Researcher: The target is uS10, a protein of the bacterial small ribosomal subunit. The site combines helix, strand and loop residues, and the binder is a 124-residue nanobody, numbered sequentially rather than by an antibody scheme.

The target sequence is: MSQKIRIKLKSYDHMLLDKSAEKIVKAVKATGAMVCGPIPLPTHKRIFTVNRSTFVNKKSREQFELSSYKRLIDIYNASKQTVDALTKLEVSSGVEINVKL

The starting nanobody is: DVQLVESGGGLVHPGGSLRLSCAASGRSISTYSMGWFRQAPGKDREFVAAILTINLFPYYADSVQGRFTISRDNDKNSVYLQMNSLKPEDTAVYYCAALKNSFGIHNPSNAKYWGRGTQVTVSS

Structure prediction before any mutation:
């Protein structure tokens, strides 16, 4: 009867991710569907160490952090109008979107 | 990966009909939203039609609404575009596409896989 849609968002840019999540939630709410989220999921961090051997008397290592941020949006009572809104919605290329039923 | 091959293009007179086929290989298309795009000479690739996995409902560009019909046959791993009442403005290379998701389906940058295209020419 009513449709549940689960959307997972992933990005290395947490500001872009939150903007995209807000955009999705706003569009979905305008169609009358019920929204839970955006729910933050555990951040996946990778730490890279680079030796700066090009400096005289090198005593330091630089560490670079690459964090993958995730958000979950659950949509309940999704209608045809809800799906129509999603098809027209443009989301930044820097945000990876997975949609599940 | 998915490979897409379009067929069925050709030359027709205005008011005529053509049926385009898109055969997929490598992977089942049952999990992909599928679409058709077209590119006229000197223009950007534009959305024509899509059929989504999440609601199985067809979506059409305003310029083709009521004249074109998209369908899919998951058993044959194929997507079709029935084009009726063709106009000279419909002249273009037509591309089959497998979409990344159900968002922004009108934007060609949201397609994950493209076919090579098939030429459709509508002229007197």
């Amino acid at each position: 009867m009513s449709q549940k849609i689960r959307i997972k968002l992933k990005s290395y840019d947490h500001m872009l991710l939150d903007k995209s999540a807000e955009k999705i939630v706003k569009a979905v709410k305008a169609t009358g569907a019920m929204v839970c989220g955006p729910i933050p999921l555990p951040t996946h961090k990778r730490i890279f160490t680079v030796n700066r051997s090009t400096f005289v008397n090198k005593k330091s290592r630089e560490q670079f952090e690459l964090s993958s941020y995730k958000r979950l949006i659950d949509i309940y009572n999704a209608s045809k109008q809800t799906v129509d809104a999603l098809t027209k919605l443009e989301v930044s290329s820097g945000v990876e979107i997975n949609v599940k039923l | 990966d998915v490979q897409l091959v379009e067929s069925g293009g050709g030359l027709v007179h205005p008011g005529g009909s053509l049926r385009l086929s898109c055969a997929a290989s490598g992977r089942s298309i049952s999990t992909y939203s599928m679409g058709w795009f077209r590119q006229a000479p000197g223009k950007d690739r534009e959305f024509v039609a899509a059929i989504l996995t999440i609601n199985l409902f067809p979506y059409y560009a305003d310029s083709v609404q009521g004249r074109f019909t998209i369908s899919r046959d998951n058993d044959k791993n194929s997507v079709y575009l029935q084009m009726n009442s063709l106009k000279p403005e419909d002249t273009a290379v037509y591309y089959c596409a497998a979409l990344k998701n159900s968002f922004g389906i009108h934007n060609p940058s949201n397609a994950k896989y493209w076919g090579r295209g098939t030429q459709v020419t509508v002229s007197s």

How do they meet?

Modeller: All the structures and outcomes here are computed predictions about the interface, not measurements. In the binder's CDR3 loop, F103 nestles among the target's hydrophobic I7, I24, L86, L89, V91, I97 and V99. Binder G104 makes backbone-to-backbone hydrogen bonds with target T87 and L89, binder I105 does likewise with T87, and binder N107 hydrogen-bonds to target E90.

In CDR2, I54 lies against target V83, V99 and L101, with a backbone hydrogen bond to target Q3. Binder F57 rests on target K80, while binder Y59 covers target D84 and T87 and hydrogen-bonds to D84. Each round is compared with the working design, the best nanobody so far.

Researcher: How would G104→M, in CDR3, change the interaction with the target?

Modeller: It likely wouldn't change predicted binding, so glycine stays. Methionine only grazes target L89 and V91. The backbone hydrogen bonds from binder positions 104 and 105 disappear, and binder F103 loses contact with target I24 and L89. The contacts don't explain why these losses are tolerated.

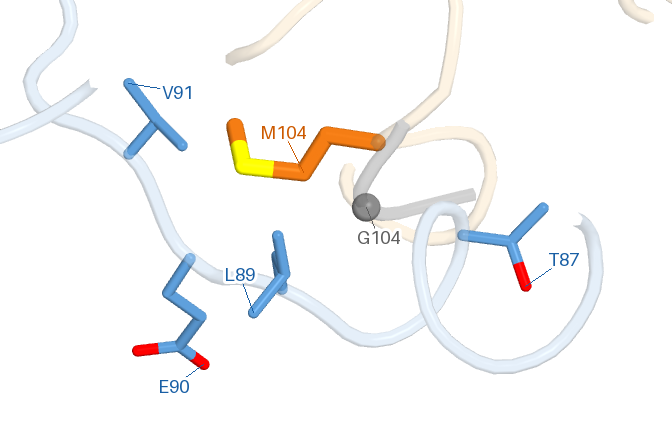
G104→M with target T87, L89, E90 and V91; close-ups show the old side chain in gray, the new one in orange and target residues in blue. Here and below, any dashes link polar atoms that lie close in one sampled model; the text goes by what most predictions agree on, which may be fewer bonds.

Researcher: Evaluate the effect of Y59→K, in CDR2, on affinity.

Modeller: Predicted affinity decreases. Tyrosine lies across target D84 and T87, whereas the lysine variant cannot be placed reliably. Lysine could in principle pair with D84, but its charge seems a poor substitute for the ring and hydroxyl.

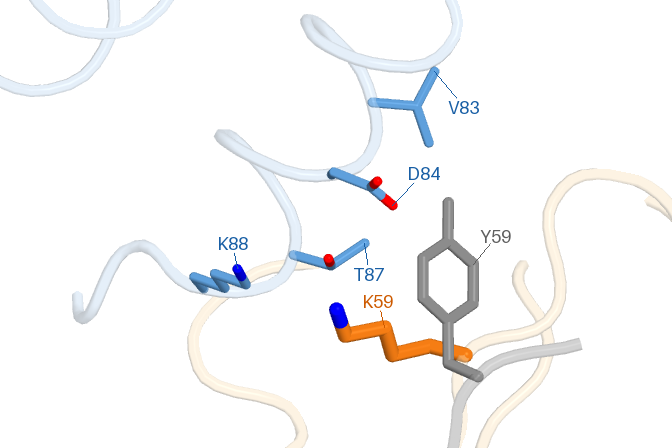
Y59→K with target V83, D84, T87 and K88.

Researcher: What verdict would you give L52→K, also in CDR2?

Modeller: Unfavourable; predicted binding goes down. Leucine only brushes target V83 and T87, yet with lysine the nanobody's position becomes uncertain. A charge may be costly so near the hydrophobic V83.

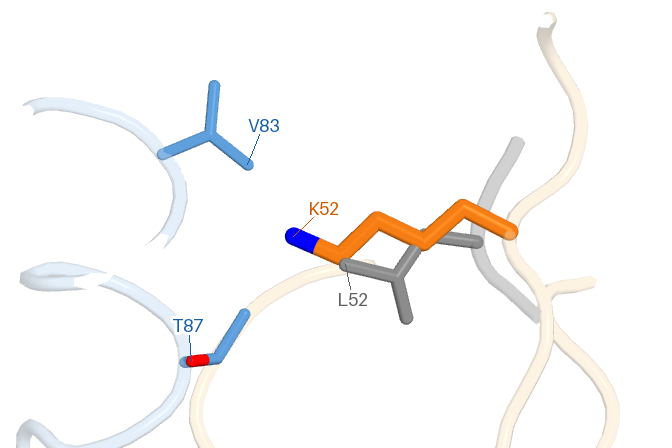
L52→K, laid onto the earlier design's pose, with target V83 and T87.

Researcher: Does N110→F, in CDR3, make a better or a worse binder?

Modeller: A worse one, by prediction. Asparagine lightly touches target E90, and the phenylalanine variant has no dependable modelled arrangement. A bulky nonpolar ring may suit that acidic neighbour less than a small amide does.

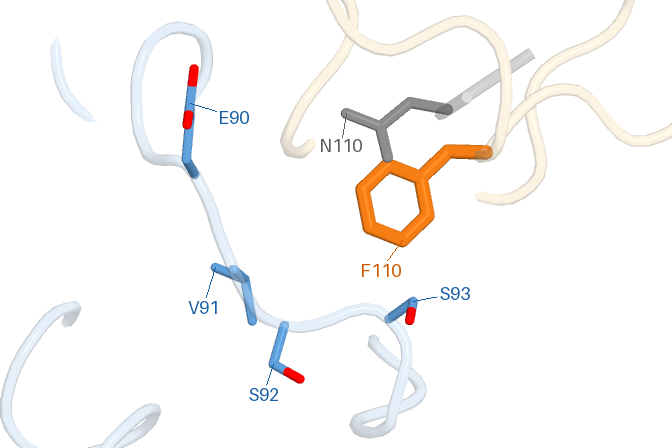
N110→F with target E90, V91, S92 and S93.

Researcher: How would L52→S change the interaction?

Modeller: It would be expected to weaken it, so the starting design stands. Leucine's glancing contact with target V83 and T87 again gives way to an uncertain placement. Since both lysine and serine fare worse, leucine's hydrophobic bulk may support the shape of CDR2.

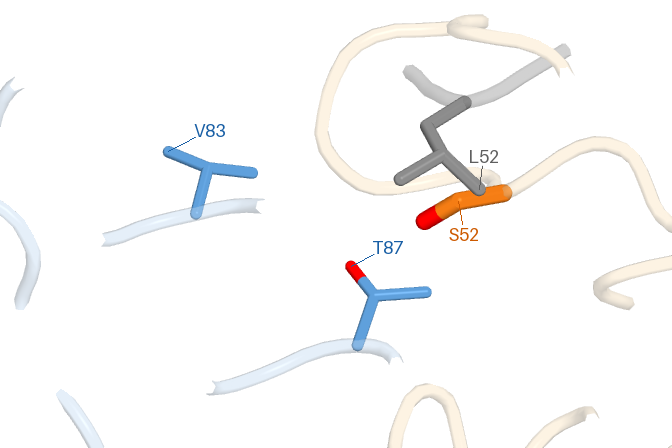
L52→S with target V83 and T87.

Researcher: What does S102→I, in CDR3, do to affinity?

Modeller: Computed affinity increases, and the mutation enters the working design. Serine scarcely reaches target L86 and T87, while isoleucine settles against target L86 and V99. The larger nonpolar side chain probably covers more of the hydrophobic patch that binder F103 occupies.

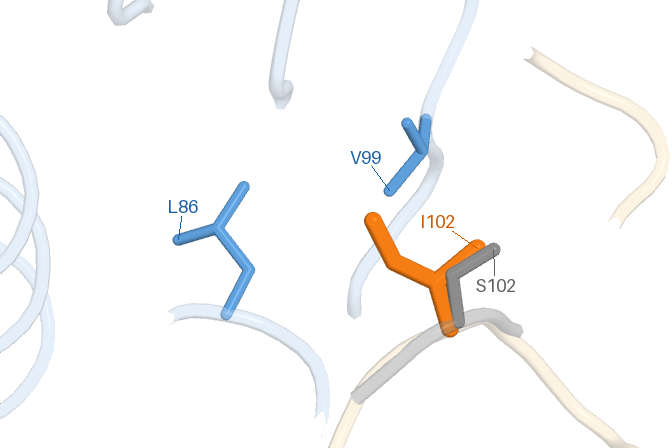
S102→I with target L86 and V99.

Researcher: What is your verdict on G104→N?

Modeller: Neutral; predicted binding is flat. Asparagine preserves glycine's backbone hydrogen bonds with target T87 and L89 and adds contact with target E90. That addition brings no evident benefit, so glycine remains.

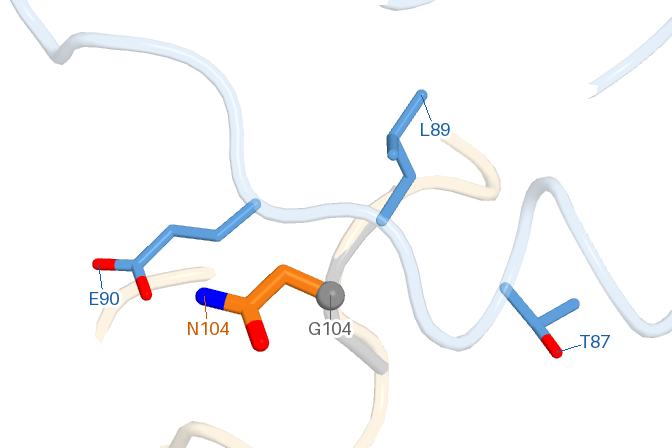
G104→N with target T87, L89 and E90.

Researcher: Is the binder better or worse with F57→L, in CDR2?

Modeller: Neither; it is predicted to stay comparable, and phenylalanine is retained. Leucine leans on target K80 as the ring does, suggesting that this contact doesn't require an aromatic side chain.

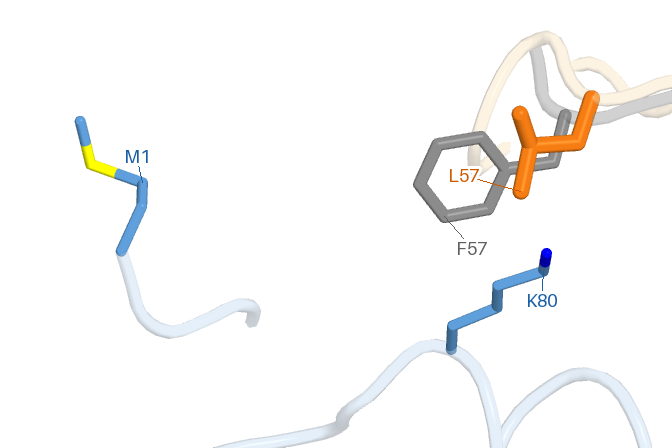
F57→L with target M1 and K80.

Researcher: How would H106→Y, in CDR3, alter the interaction?

Modeller: It would strengthen it, according to the prediction, and Y106 joins I102 in the working design. Histidine only skims target T87 and K88, whereas tyrosine sits against both. Its larger ring plausibly offers more surface to the threonine's methyl group and the lysine's hydrocarbon stem.

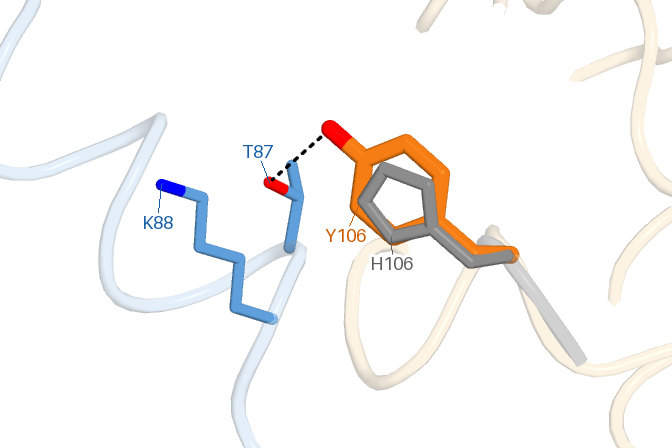
H106→Y with target T87 and K88.

Researcher: With Y106 in place, evaluate the effect of G104→N on affinity.

Modeller: There is no discernible effect on predicted affinity, so it isn't adopted. As in the earlier round, asparagine keeps the backbone bonds to target T87 and L89 and reaches target E90. This time binder F103 also loses contact with target I7, at no apparent net cost.

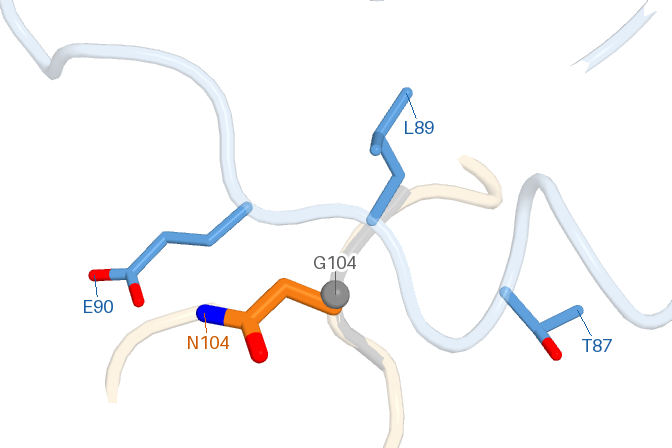
G104→N with target T87, L89 and E90.

Researcher: What verdict does I105→L, next along CDR3, receive?

Modeller: Unfavourable; modelled binding goes down. Leucine keeps both the backbone bond and the packing with target T87, but binder I102 loses target V99 and binder Y106 loses target T87. Isoleucine, which branches closer to the backbone, may hold the loop in a shape that positions those neighbours.

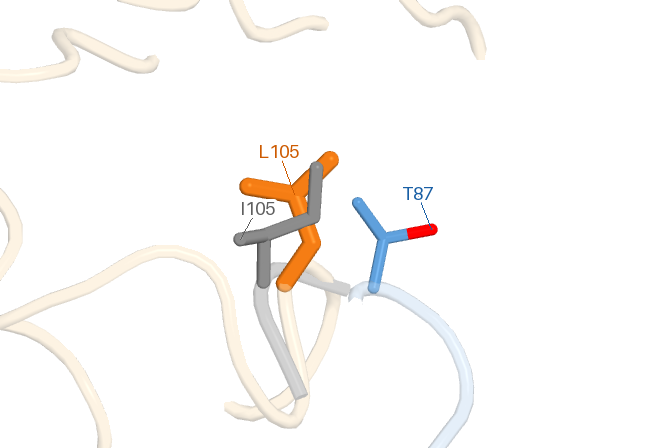
I105→L with target T87.

Researcher: Does F57→N turn this into a better or a worse binder?

Modeller: Neither; computed binding stays comparable, and F57 remains. Asparagine has only a faint contact with target K80, where phenylalanine rests against it. That packing therefore seems to contribute little.

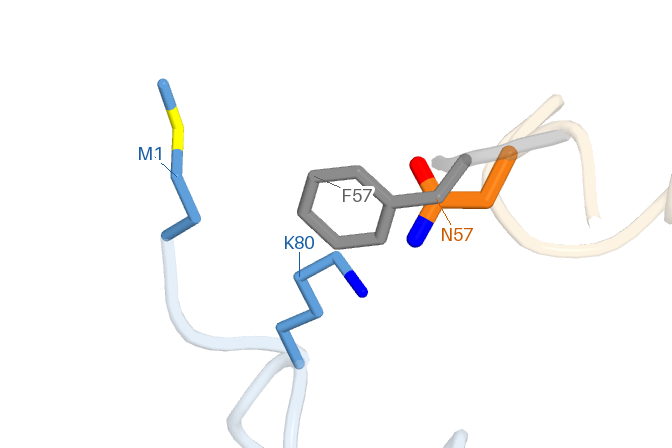
F57→N with target M1 and K80.

Researcher: How would Y59→N change the interaction?

Modeller: It is predicted to weaken it. The shorter asparagine hardly reaches target D84 and T87 and loses the hydrogen bond to D84. A new bond from binder N110 to target E90 doesn't make up the difference. Together with the lysine result, this suggests the site needs tyrosine's combination of reach, flat surface and hydroxyl.

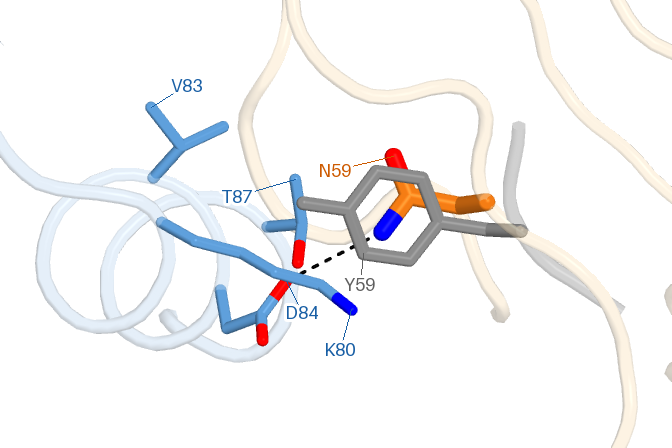
Y59→N with target K80, V83, D84 and T87.

Researcher: Evaluate I102→L for its effect on affinity.

Modeller: Predicted affinity shows no discernible change, so isoleucine stays. Leucine meets the same target residues, L86 and V99, while binder I54 gains contact with target I5. Hydrophobic bulk appears to matter more than exact branching at binder position 102.

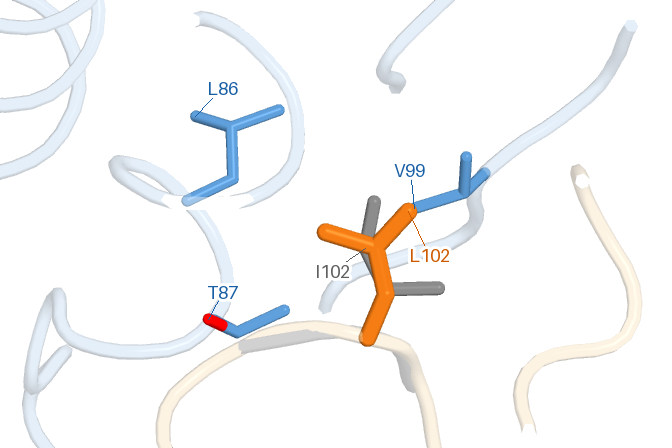
I102→L with target L86, T87 and V99.

Researcher: What verdict would you give G104→V?

Modeller: Strongly unfavourable; predicted binding falls sharply. The backbone bond to target T87 survives, but the one to target L89 goes. Binder F103 also loses target V91, and binder Y106 loses target T87. Methionine sheds backbone bonds without a penalty in the starting design, so bond loss alone is an incomplete explanation. Valine's branching beside the backbone may distort the loop.

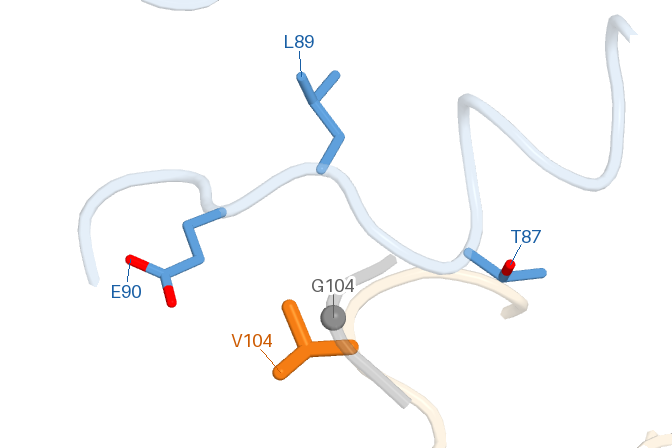
G104→V with target T87, L89 and E90.

Researcher: Is F57→Y a change for the better or the worse?

Modeller: Neither; expected binding is comparable, and the working design is unchanged. Tyrosine lies against target K80 just as phenylalanine does, with no evident gain from its hydroxyl.

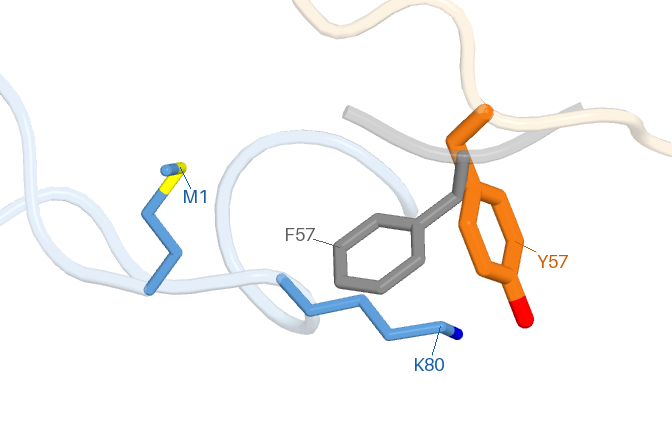
F57→Y with target M1 and K80.

Researcher: How would G104→Q affect the interaction?

Modeller: It would weaken it, as modelled. Glutamine touches target E90 and keeps the backbone bond to target T87, but loses the one to target L89. The shorter asparagine keeps both, so glutamine may fit the loop less well. Methionine's earlier neutral result, though, means neither length nor that lost bond settles the matter.

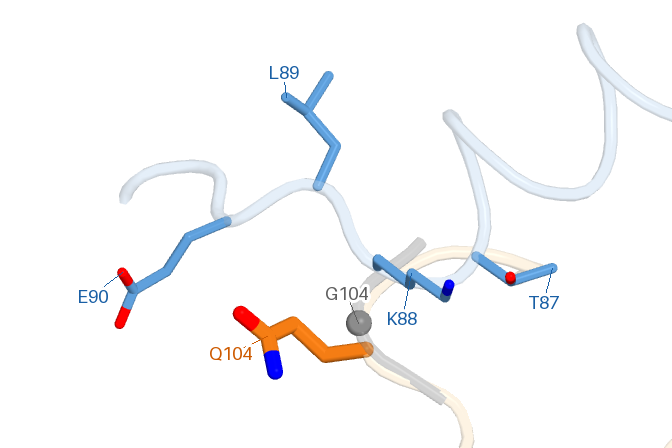
G104→Q with target T87, K88, L89 and E90.

Researcher: What effect does K100→L, in CDR3, have on affinity?

Modeller: None is discernible in the prediction, so lysine is kept. It only grazes target I97, and leucine has no lasting contact with the target. Binder N107 and N110 gain hydrogen bonds to target E90, without an overall benefit.

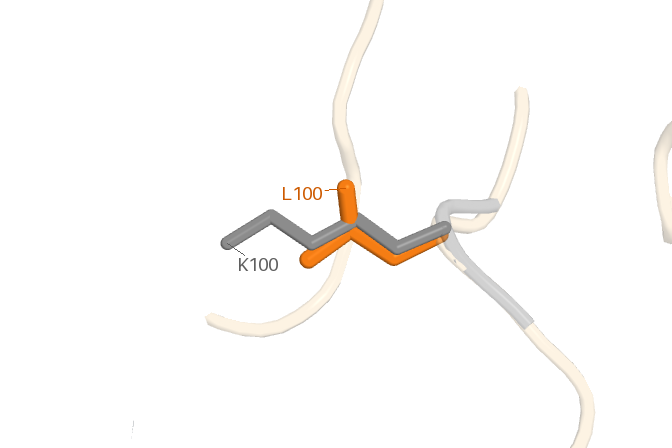
K100→L, with no target residue close enough to be drawn.

Researcher: What is the verdict on P58→E, in CDR2?

Modeller: Favourable; predicted binding goes up, and the mutation is carried forward. Neither proline nor glutamate consistently touches the target. The gains lie nearby: binder I54 now rests against target Q3 and I5, and binder F57 against target V83. Proline restricts the backbone, so replacing it may let CDR2 settle closer.

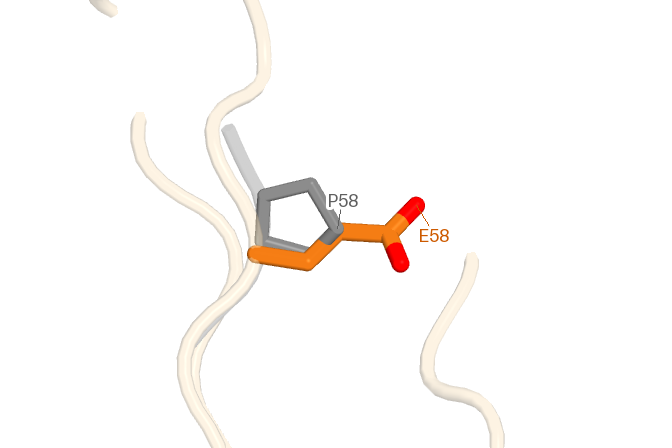
P58→E, with no target residue near enough to be shown.

Researcher: Which design is best overall?

Modeller: The one carrying S102→I + H106→Y + P58→E. It is predicted to bind far better than the starting nanobody, with moderate confidence in the modelled interface.

Its sequence is: DVQLVESGGGLVHPGGSLRLSCAASGRSISTYSMGWFRQAPGKDREFVAAILTINLFEYYADSVQGRFTISRDNDKNSVYLQMNSLKPEDTAVYYCAALKNIFGIYNPSNAKYWGRGTQVTVSS

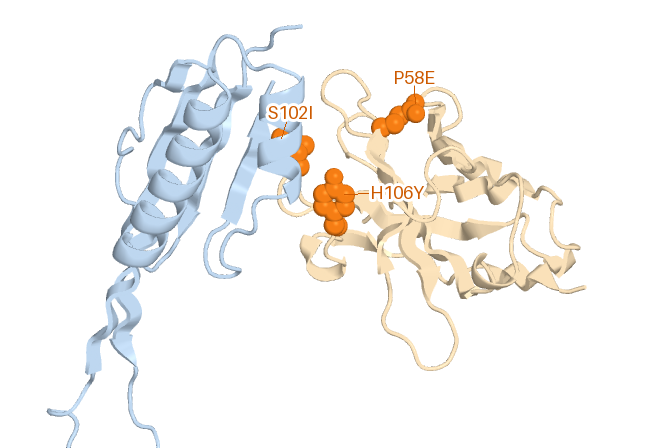
The whole final complex, with the target in pale blue, the binder in pale orange and the side chains from S102→I + H106→Y + P58→E as orange spheres.

Researcher: What does this target want from a binder?

Modeller: The predictions favour hydrophobic coverage around target L86 and V99, supplied by binder F103 and an isoleucine or leucine at 102, with binder I54 covering the surface around target I5, V83 and L101. The case for F103 and I54 rests on contacts alone, since neither is mutated. Along the target helix, the predictions favour tyrosine at binder 59, facing target D84 and T87, and at binder 106, facing target T87 and K88.

Loop shape seems to matter too. In the binder, the favoured choices are leucine at 52, glutamate over proline at 58, isoleucine over leucine at 105, and glycine or asparagine at 104, which both preserve the backbone pairing with target T87 and L89. Binder position 57 tolerates varied side chains, and extra contacts with target E90 bring no clear predicted gain.

The changes to avoid in the binder, by these predictions, are lysine or serine at 52, lysine or asparagine at 59, phenylalanine at 110, leucine at 105, and glutamine or especially valine at 104.